# Design review: a minibinder for a Rhizobium DUF982 protein

A helical leucine, cradled by the binder's first helix, marked the modelled site on the target, a DUF982 domain-containing protein from Rhizobium.

Target sequence: MIRPPRHPTTIPSALSEIRIIFEEACERRGIVQTSSTADELAKPMLDGYASGLRDRQAFYVLADIYP

Starting 88-residue minibinder: MNSFLKYAVEVIAKFMPEELKEKIKELLEIAEESGEEEKFLEALEILAKYGKKNPSKAARILLKWRKLFRKGKLSEKVIEIAEKYLSQ

Predicted complex (target, then binder):
Amino acid sequence: MIRPPRHPTTIPSALSEIRIIFEEACERRGIVQTSSTADELAKPMLDGYASGLRDRQAFYVLADIYP
Amino acid sequence: MNSFLKYAVEVIAKFMPEELKEKIKELLEIAEESGEEEKFLEALEILAKYGKKNPSKAARILLKWRKLFRKGKLSEKVIEIAEKYLSQ
């Protein structure tokens, strides 16, 4: 049985969702979130956001291939 | 400092008026000290959307969403900045 999604009254931030993807990738890949490796992961994700990227799956791809 | 938060500020600040860039850096420091990073990112996204082209609209949206920013050091600073820009 699929649980219905919880819909809070707040509007979710795309930056908040991207942060979650970043943090999950760091945890999965053993990357310390303050490290230079984490810097190289954060940059393409946030550069994408700045260029107008909003597709959640695109950020999962970026977090998988960078660095 | 957390790499995501650090670079998020860097990315958004380049689209902002210079005086707002300093305020955004102050907000980040407050957010990290108070553990309110998620609320900081919500405010930052509003600034990214409207801050360069229509800073008054960004300020009005942040004030309208006061209930999303419960009383705390971060919310107080966001409200202070927004009110200052609207009173100019």

That leucine, target L46, lay against binder F4, Y7 and A8. The binder's N-terminal end met target Q33 and D39, its third helix covered target L15 and Y49, and its fourth reached target I11. All structures and outcomes here were computed, not measured. Each variant was made from the best design so far, called the template, and compared with it.

## 1. F4Q

Binder F4, in helix 1, nestled among target I18, R19, F22 and L46. F4Q likely disfavored complex formation by a wide margin and was dropped. The variant could not be placed reliably on the target. A flexible, polar amide was presumably a poor substitute for a ring in this largely hydrophobic pocket.

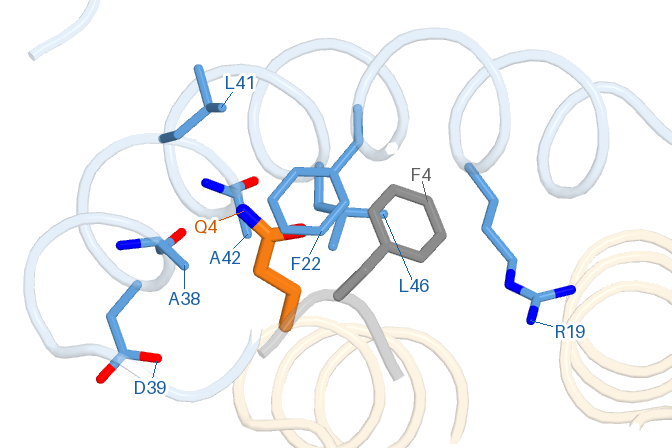
F4Q laid onto the template's pose near target R19, F22 and L46, with the old side chain gray, the new one orange and target residues blue. These views use one predicted model apiece and draw its polar contacts as dashes; a bond that most other predictions lack is treated as absent in the text.

## 2. Y7A/E45A

Binder Y7 lay against target K43, L46 and D47, hydrogen-bonding to D47. Binder E45, in helix 3, hydrogen-bonded to target S13, Y49 and the backbone of A14 and L15. Once Y7A/E45A was made, the predicted interaction was severely undermined, and the template stayed. A7 touched only target A42, and A45 only target L15. Stripping packing and polar contacts from both helices probably cost too much, though neither mutation was tested alone.

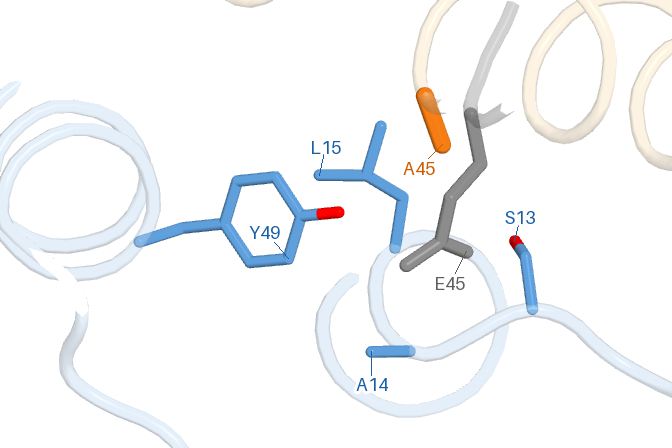
E45A beside target S13, A14, L15 and Y49.

## 3. A8M

Binder A8 rested its methyl group on target L46. The binder bearing A8M fell far short of the template in the prediction and was discarded. No dependable binding arrangement emerged, so the contacts offered no explanation, but methionine may have been too large for this spot on helix 1.

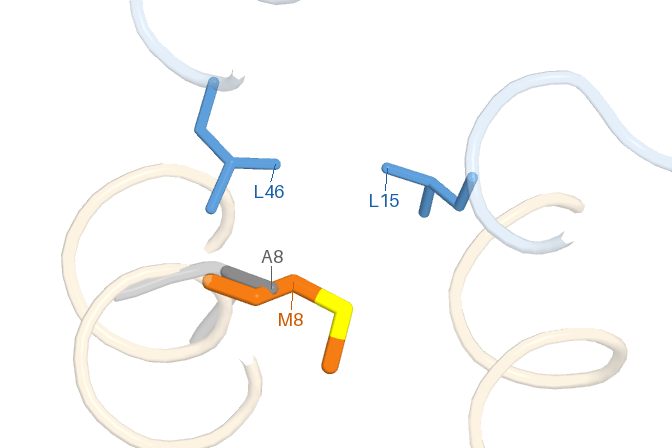
A8M beside target L15 and L46.

## 4. S3Y

Binder S3, at the start of helix 1, hydrogen-bonded to target D39 and the backbone of Q33 and S35, while fitting against A38. S3Y left the binder's modelled hold looser and was not kept. Y3 touched only target T34, and binder N2, K6 and W65 lost their respective contacts with target Q33, D39 and I11. The ring probably could not fit where serine had sat close to the target backbone.

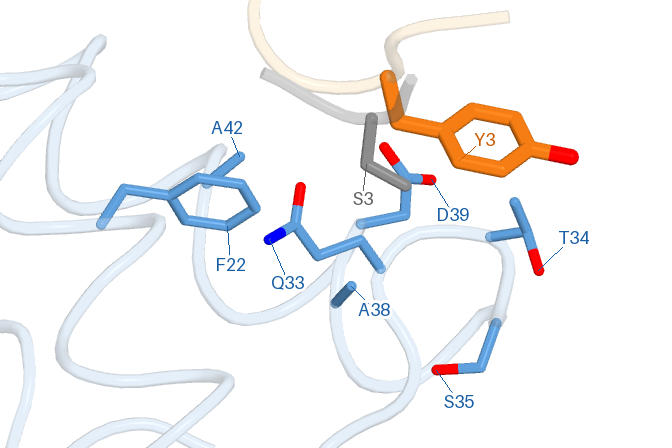
S3Y among target Q33, T34, S35, A38 and D39.

## 5. F4Y

This mutation added a hydroxyl to the binder ring lodged among target I18, R19, F22 and L46. The variant's affinity was estimated to be close to that of the template, which was retained. Y4 kept the packing and added hydrogen bonds to the backbone of target L15 and R19, while binder W65 left target I11. The new bonds may only have repaid the cost of taking the hydroxyl out of water.

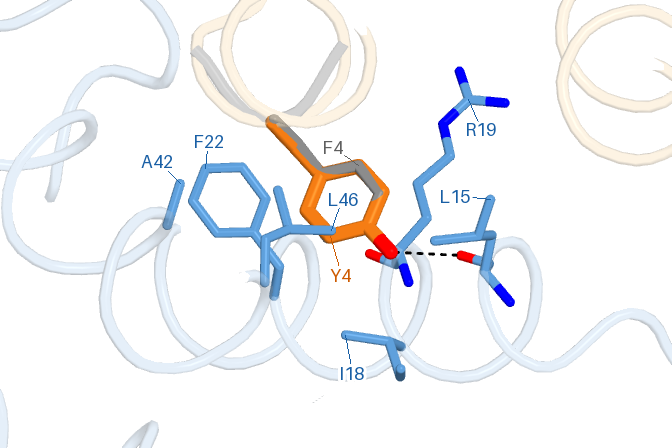
F4Y among target L15, I18, R19, F22 and L46.

## 6. E42Q

Binder E42, in helix 3, only grazed target S13 and S16. In the model, E42Q rendered the binder no more or less sticky, and it was not adopted. Q42 leaned on target I11, while binder E38 gained a hydrogen bond to target S16 and a salt bridge to target R19. The charge at position 42 seemed dispensable, and the added contacts brought no evident benefit.

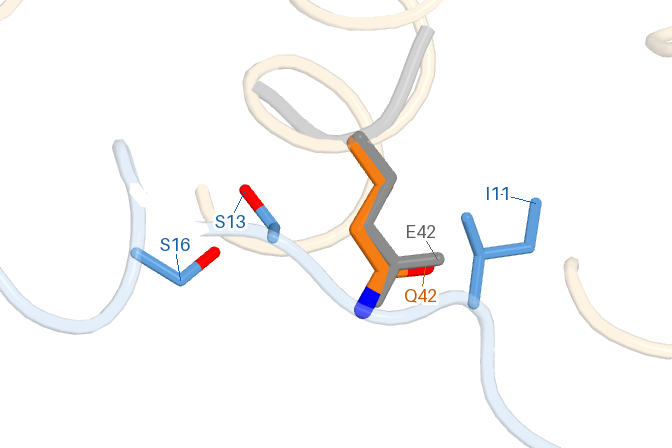
E42Q near target I11, S13 and S16.

## 7. Y7I/E45D

Binder Y7 spanned target K43, L46 and D47, while binder E45 bonded to target Y49 and the stretch from S13 to L15. Y7I/E45D likely favored complex formation, and this variant became the template.

I7 packed against target D39, A42, K43 and L46. D45 touched target S13 and L15, keeping only the hydrogen bond to Y49. Binder A48 also reached target Y49, while binder W65 lost target I11. The shorter side chains may have let the helices seat more snugly, outweighing the lost hydrogen bonds, but the gain could not be assigned to either alone.

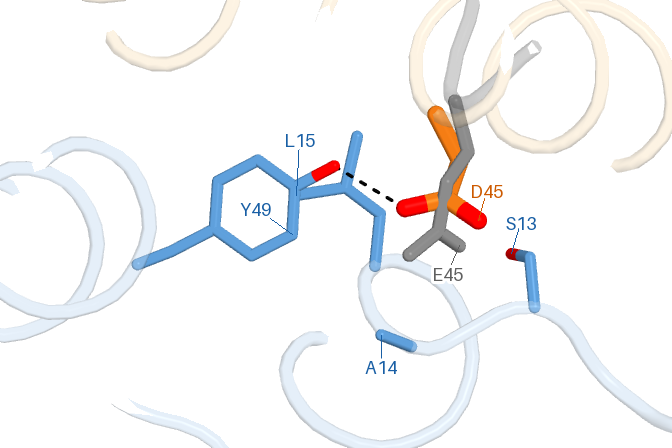
E45D beside target S13, A14, L15 and Y49.

## 8. M1Q/N2Q

In the binder's N-terminal loop, M1 brushed target Q33 and T34, and N2 hydrogen-bonded to Q33. Once M1Q/N2Q was made, the computed interaction was greatly weakened, and the pair was rejected. The binder shifted, with Q2 bonding to target R19 and Q1 just skimming target T34. Binder S3 lost its backbone pairing with target Q33 and its contacts with S35 and A38, suggesting that this anchor had been pulled out of register.

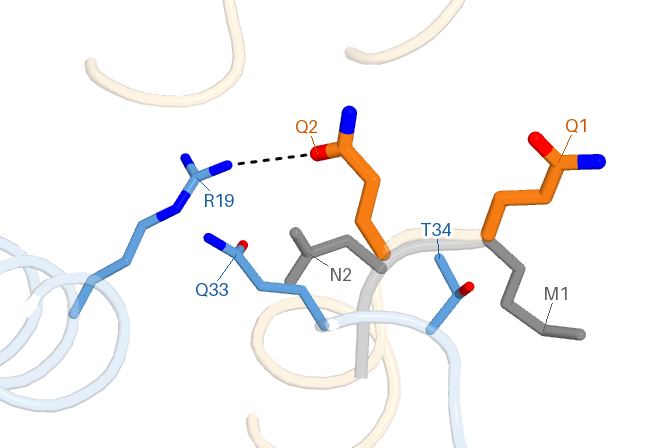
M1Q/N2Q with target R19, Q33 and T34.

## 9. A8V/A48V

Binder A8 touched target L46, and binder A48, in helix 3, touched target Y49. The binder bearing A8V/A48V was predicted to underperform the template and was set aside. Both valines kept those partners, V8 added target L15, and binder F15 reached target A50. However, binder I12 and D45 both came off target L15. The extra bulk may have propped the surfaces apart, which would agree with A8M.

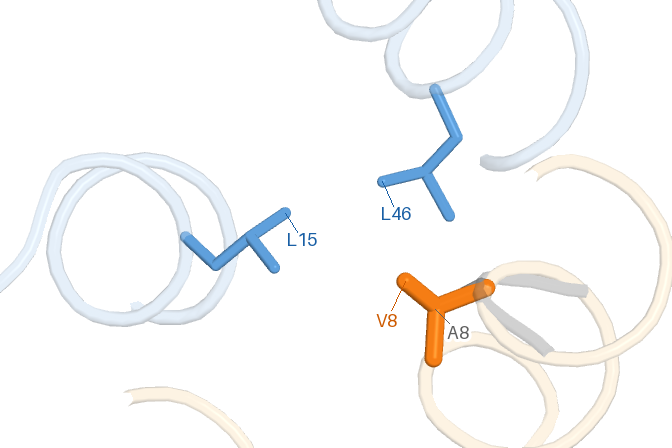
A8V beside target L15 and L46.

## 10. F4Y/K39T

Binder F4 still occupied the pocket of target I18, R19, F22 and L46, whereas binder K39, in helix 3, had no lasting target contact. F4Y/K39T left the predicted hold tighter, and both mutations were carried forward. Y4 again bonded to the backbone of target L15 and R19, and T39 found no steady partner. Since F4Y alone had been neutral on the earlier template, the gain could have come from K39T, from tyrosine suiting the revised interface, or from both.

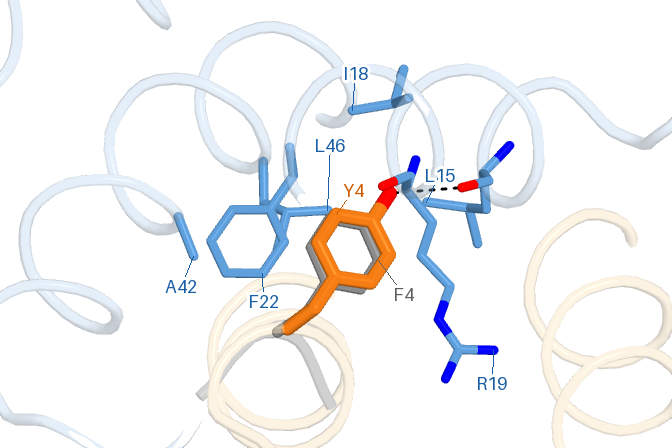
F4Y surrounded by target L15, I18, R19, F22 and L46.

## 11. L41A/E42D

Binder L41, in helix 3, covered target L15 and R19, while binder E42 scarcely reached target S13. The L41A/E42D variant's affinity was estimated to be far below the template's, and it was dropped. A41 retained only target L15. D42 formed a salt bridge with target R6 and hydrogen bonds with S13 and S16. Such polar contacts compete with water and probably could not replace leucine's packing, although the two effects were not separated.

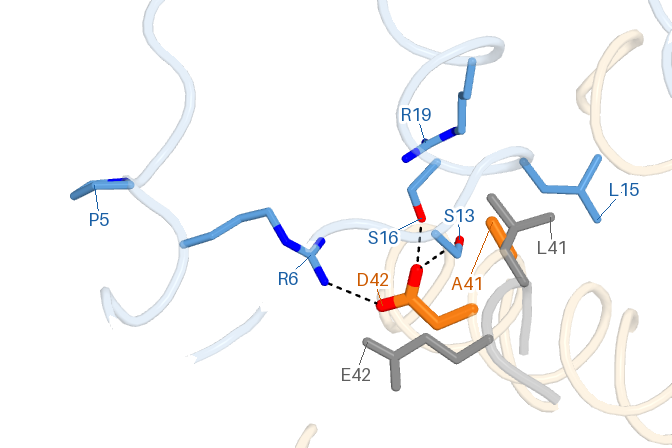
L41A/E42D near target R6, S13, L15, S16 and R19.

## 12. Y4N/E37K

Binder Y4 filled the pocket by target F22, and binder E37, in helix 3, lay at the fringe of target R19. Y4N/E37K rendered the binder much less sticky in the calculation, leaving the template unchanged. No trustworthy placement was found. As with F4Q, losing the ring was a plausible cause, and a lysine near target R19 may have added repulsion.

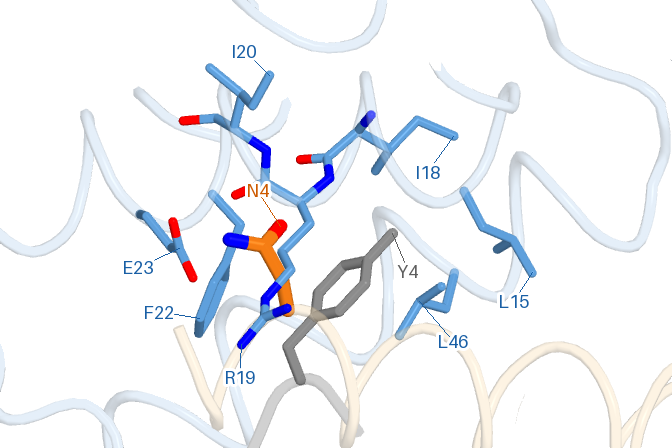
Y4N laid onto the template's pose near target I18, R19, F22 and L46.

## 13. S56K

Binder S56, in helix 4, made no persistent contact with the target. S56K likely favored complex formation and joined the template. K56 had no steady target partner either, but binder E37 now packed against target R19 and formed a salt bridge with it. The effect was presumably indirect, and the contacts did not reveal how it arose.

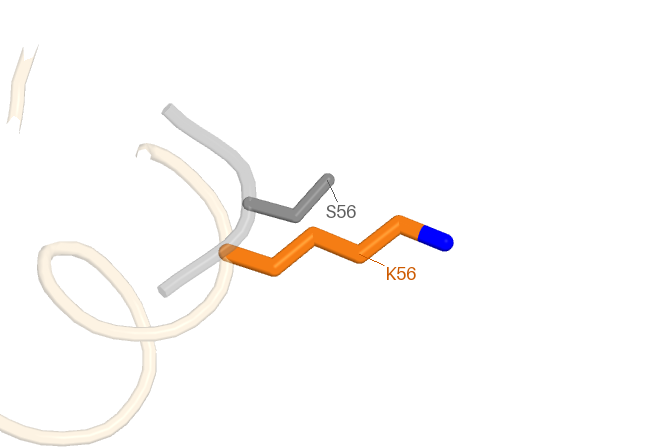
S56K, with no target residue close enough to be drawn.

## 14. F69N

Binder F69, in the loop after helix 4, rested on target I11. Once F69N was made, the modelled interaction was undermined, so phenylalanine stayed. N69 made no stable contact, binder E42 and W65 also lost target I11, and binder E37 stopped packing against target R19. The ring probably held together a hydrophobic cluster around the target's loop that a small amide could not sustain.

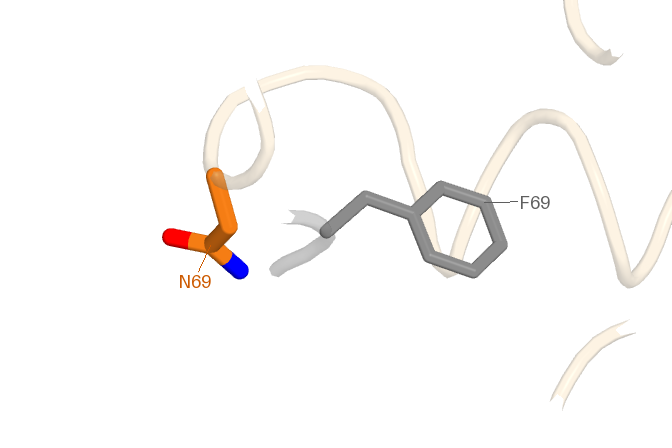
F69N, with the old binder laid onto the new pose and no target residue near enough to be drawn.

## 15. N2R/V11A

Binder N2 hydrogen-bonded to target Q33, and binder V11, in helix 1, touched target L46. The binder bearing N2R/V11A underperformed the template computationally and was not kept. R2 made a backbone hydrogen bond to target D39 but brought its positive charge close to target K43. A11 still touched target L46, and binder F15 gained target A50. Binder S3 lost its bonds to target Q33 and S35, so a disturbed anchor was again a likely contributor.

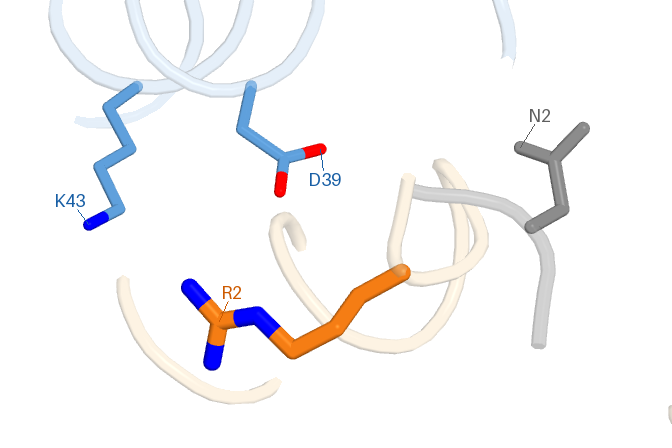
N2R near target D39 and K43, with the old binder laid onto the new pose.

## 16. V11E/W65Y

Binder V11 sat against target L46, and binder W65, in helix 4, against target I11. V11E/W65Y left the expected hold looser, and the template stood. Both new residues kept those partners, but E11 also pressed close to target D47. Repulsion between the two carboxylates was a reasonable explanation, though the smaller ring at position 65 could have contributed.

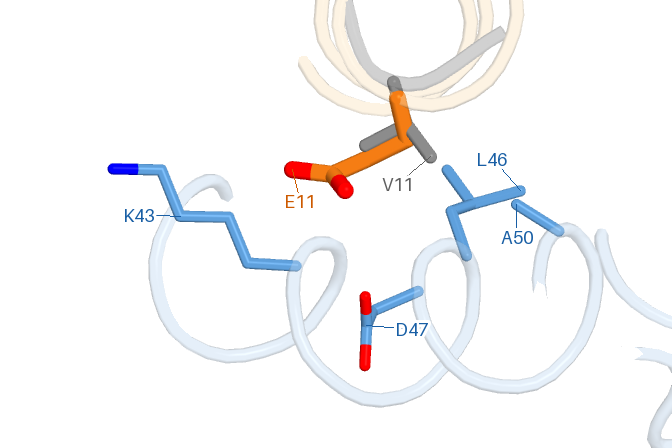
V11E beside target K43, L46, D47 and A50.

## 17. S3A/I7L

Binder S3 bonded to target Q33, S35 and D39, while binder I7 lay across target D39, A42, K43 and L46. The S3A/I7L variant's affinity was estimated to be much lower than the template's, and it was discarded. A3 hardly reached target D39, and L7 touched only that residue. Binder K6 lost its salt bridge to target D39, and binder D45 left target L15. Removing the hydroxyl, moving the side-chain branch, or both may have unseated helix 1.

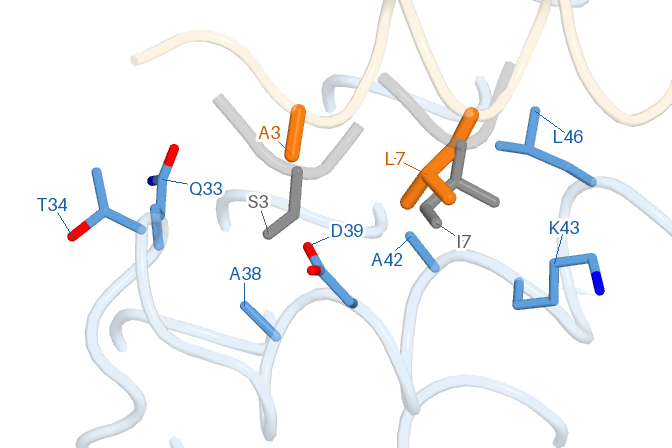
S3A/I7L among target Q33, A38, D39, A42, K43 and L46.

## The resulting design and what the target wants

The best design was variant 13, which carried F4Y/Y7I/K39T/E45D/S56K. It was predicted to bind far better than the starting design, with a confidently modelled interface.

Final sequence: MNSYLKIAVEVIAKFMPEELKEKIKELLEIAEESGEEETFLEALDILAKYGKKNPKKAARILLKWRKLFRKGKLSEKVIEIAEKYLSQ

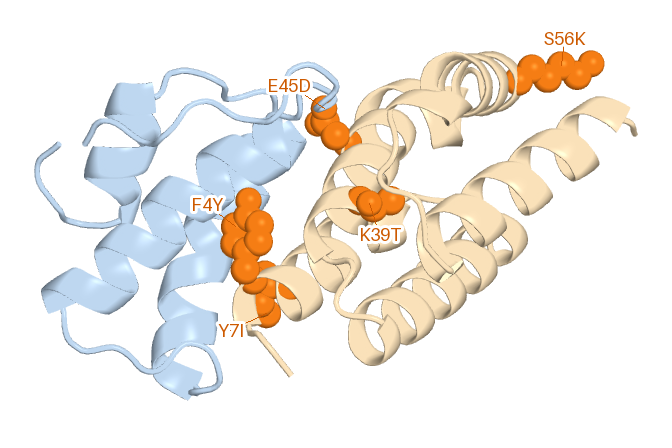
The whole final complex, with the target pale blue, the binder pale orange and side chains that differ from the start as orange spheres.

On binder helix 1, the predictions favored an aromatic ring, phenylalanine or tyrosine, at position 4, in the pocket of target I18, R19, F22 and L46. They also favored compact polar residues, binder N2 and S3, against the target's Q33 to S35 loop, with binder K6 paired to target D39. Around target L46, the preferred binder surface was isoleucine at 7, alanine at 8 and valine at 11.

On helix 3, the favored designs kept binder L41 over target L15 and R19, and binder D45 and A48 against target Y49, with D45 tested only alongside I7. Binder F69, together with W65 and L68, gave target I11 a hydrophobic cover. Lysine at binder position 56 helped without a steady contact of its own.

The predictions disfavored amides in place of the binder's rings at 4 and 69, and added bulk at 3 or 8. Paired mutations argued, less directly, against lengthening residue 2, trimming residue 41, reducing both 7 and 45 to alanine, or placing like charges near target K43 and D47. Overall, they favored close hydrophobic fit and an intact N-terminal anchor over additional polar contacts.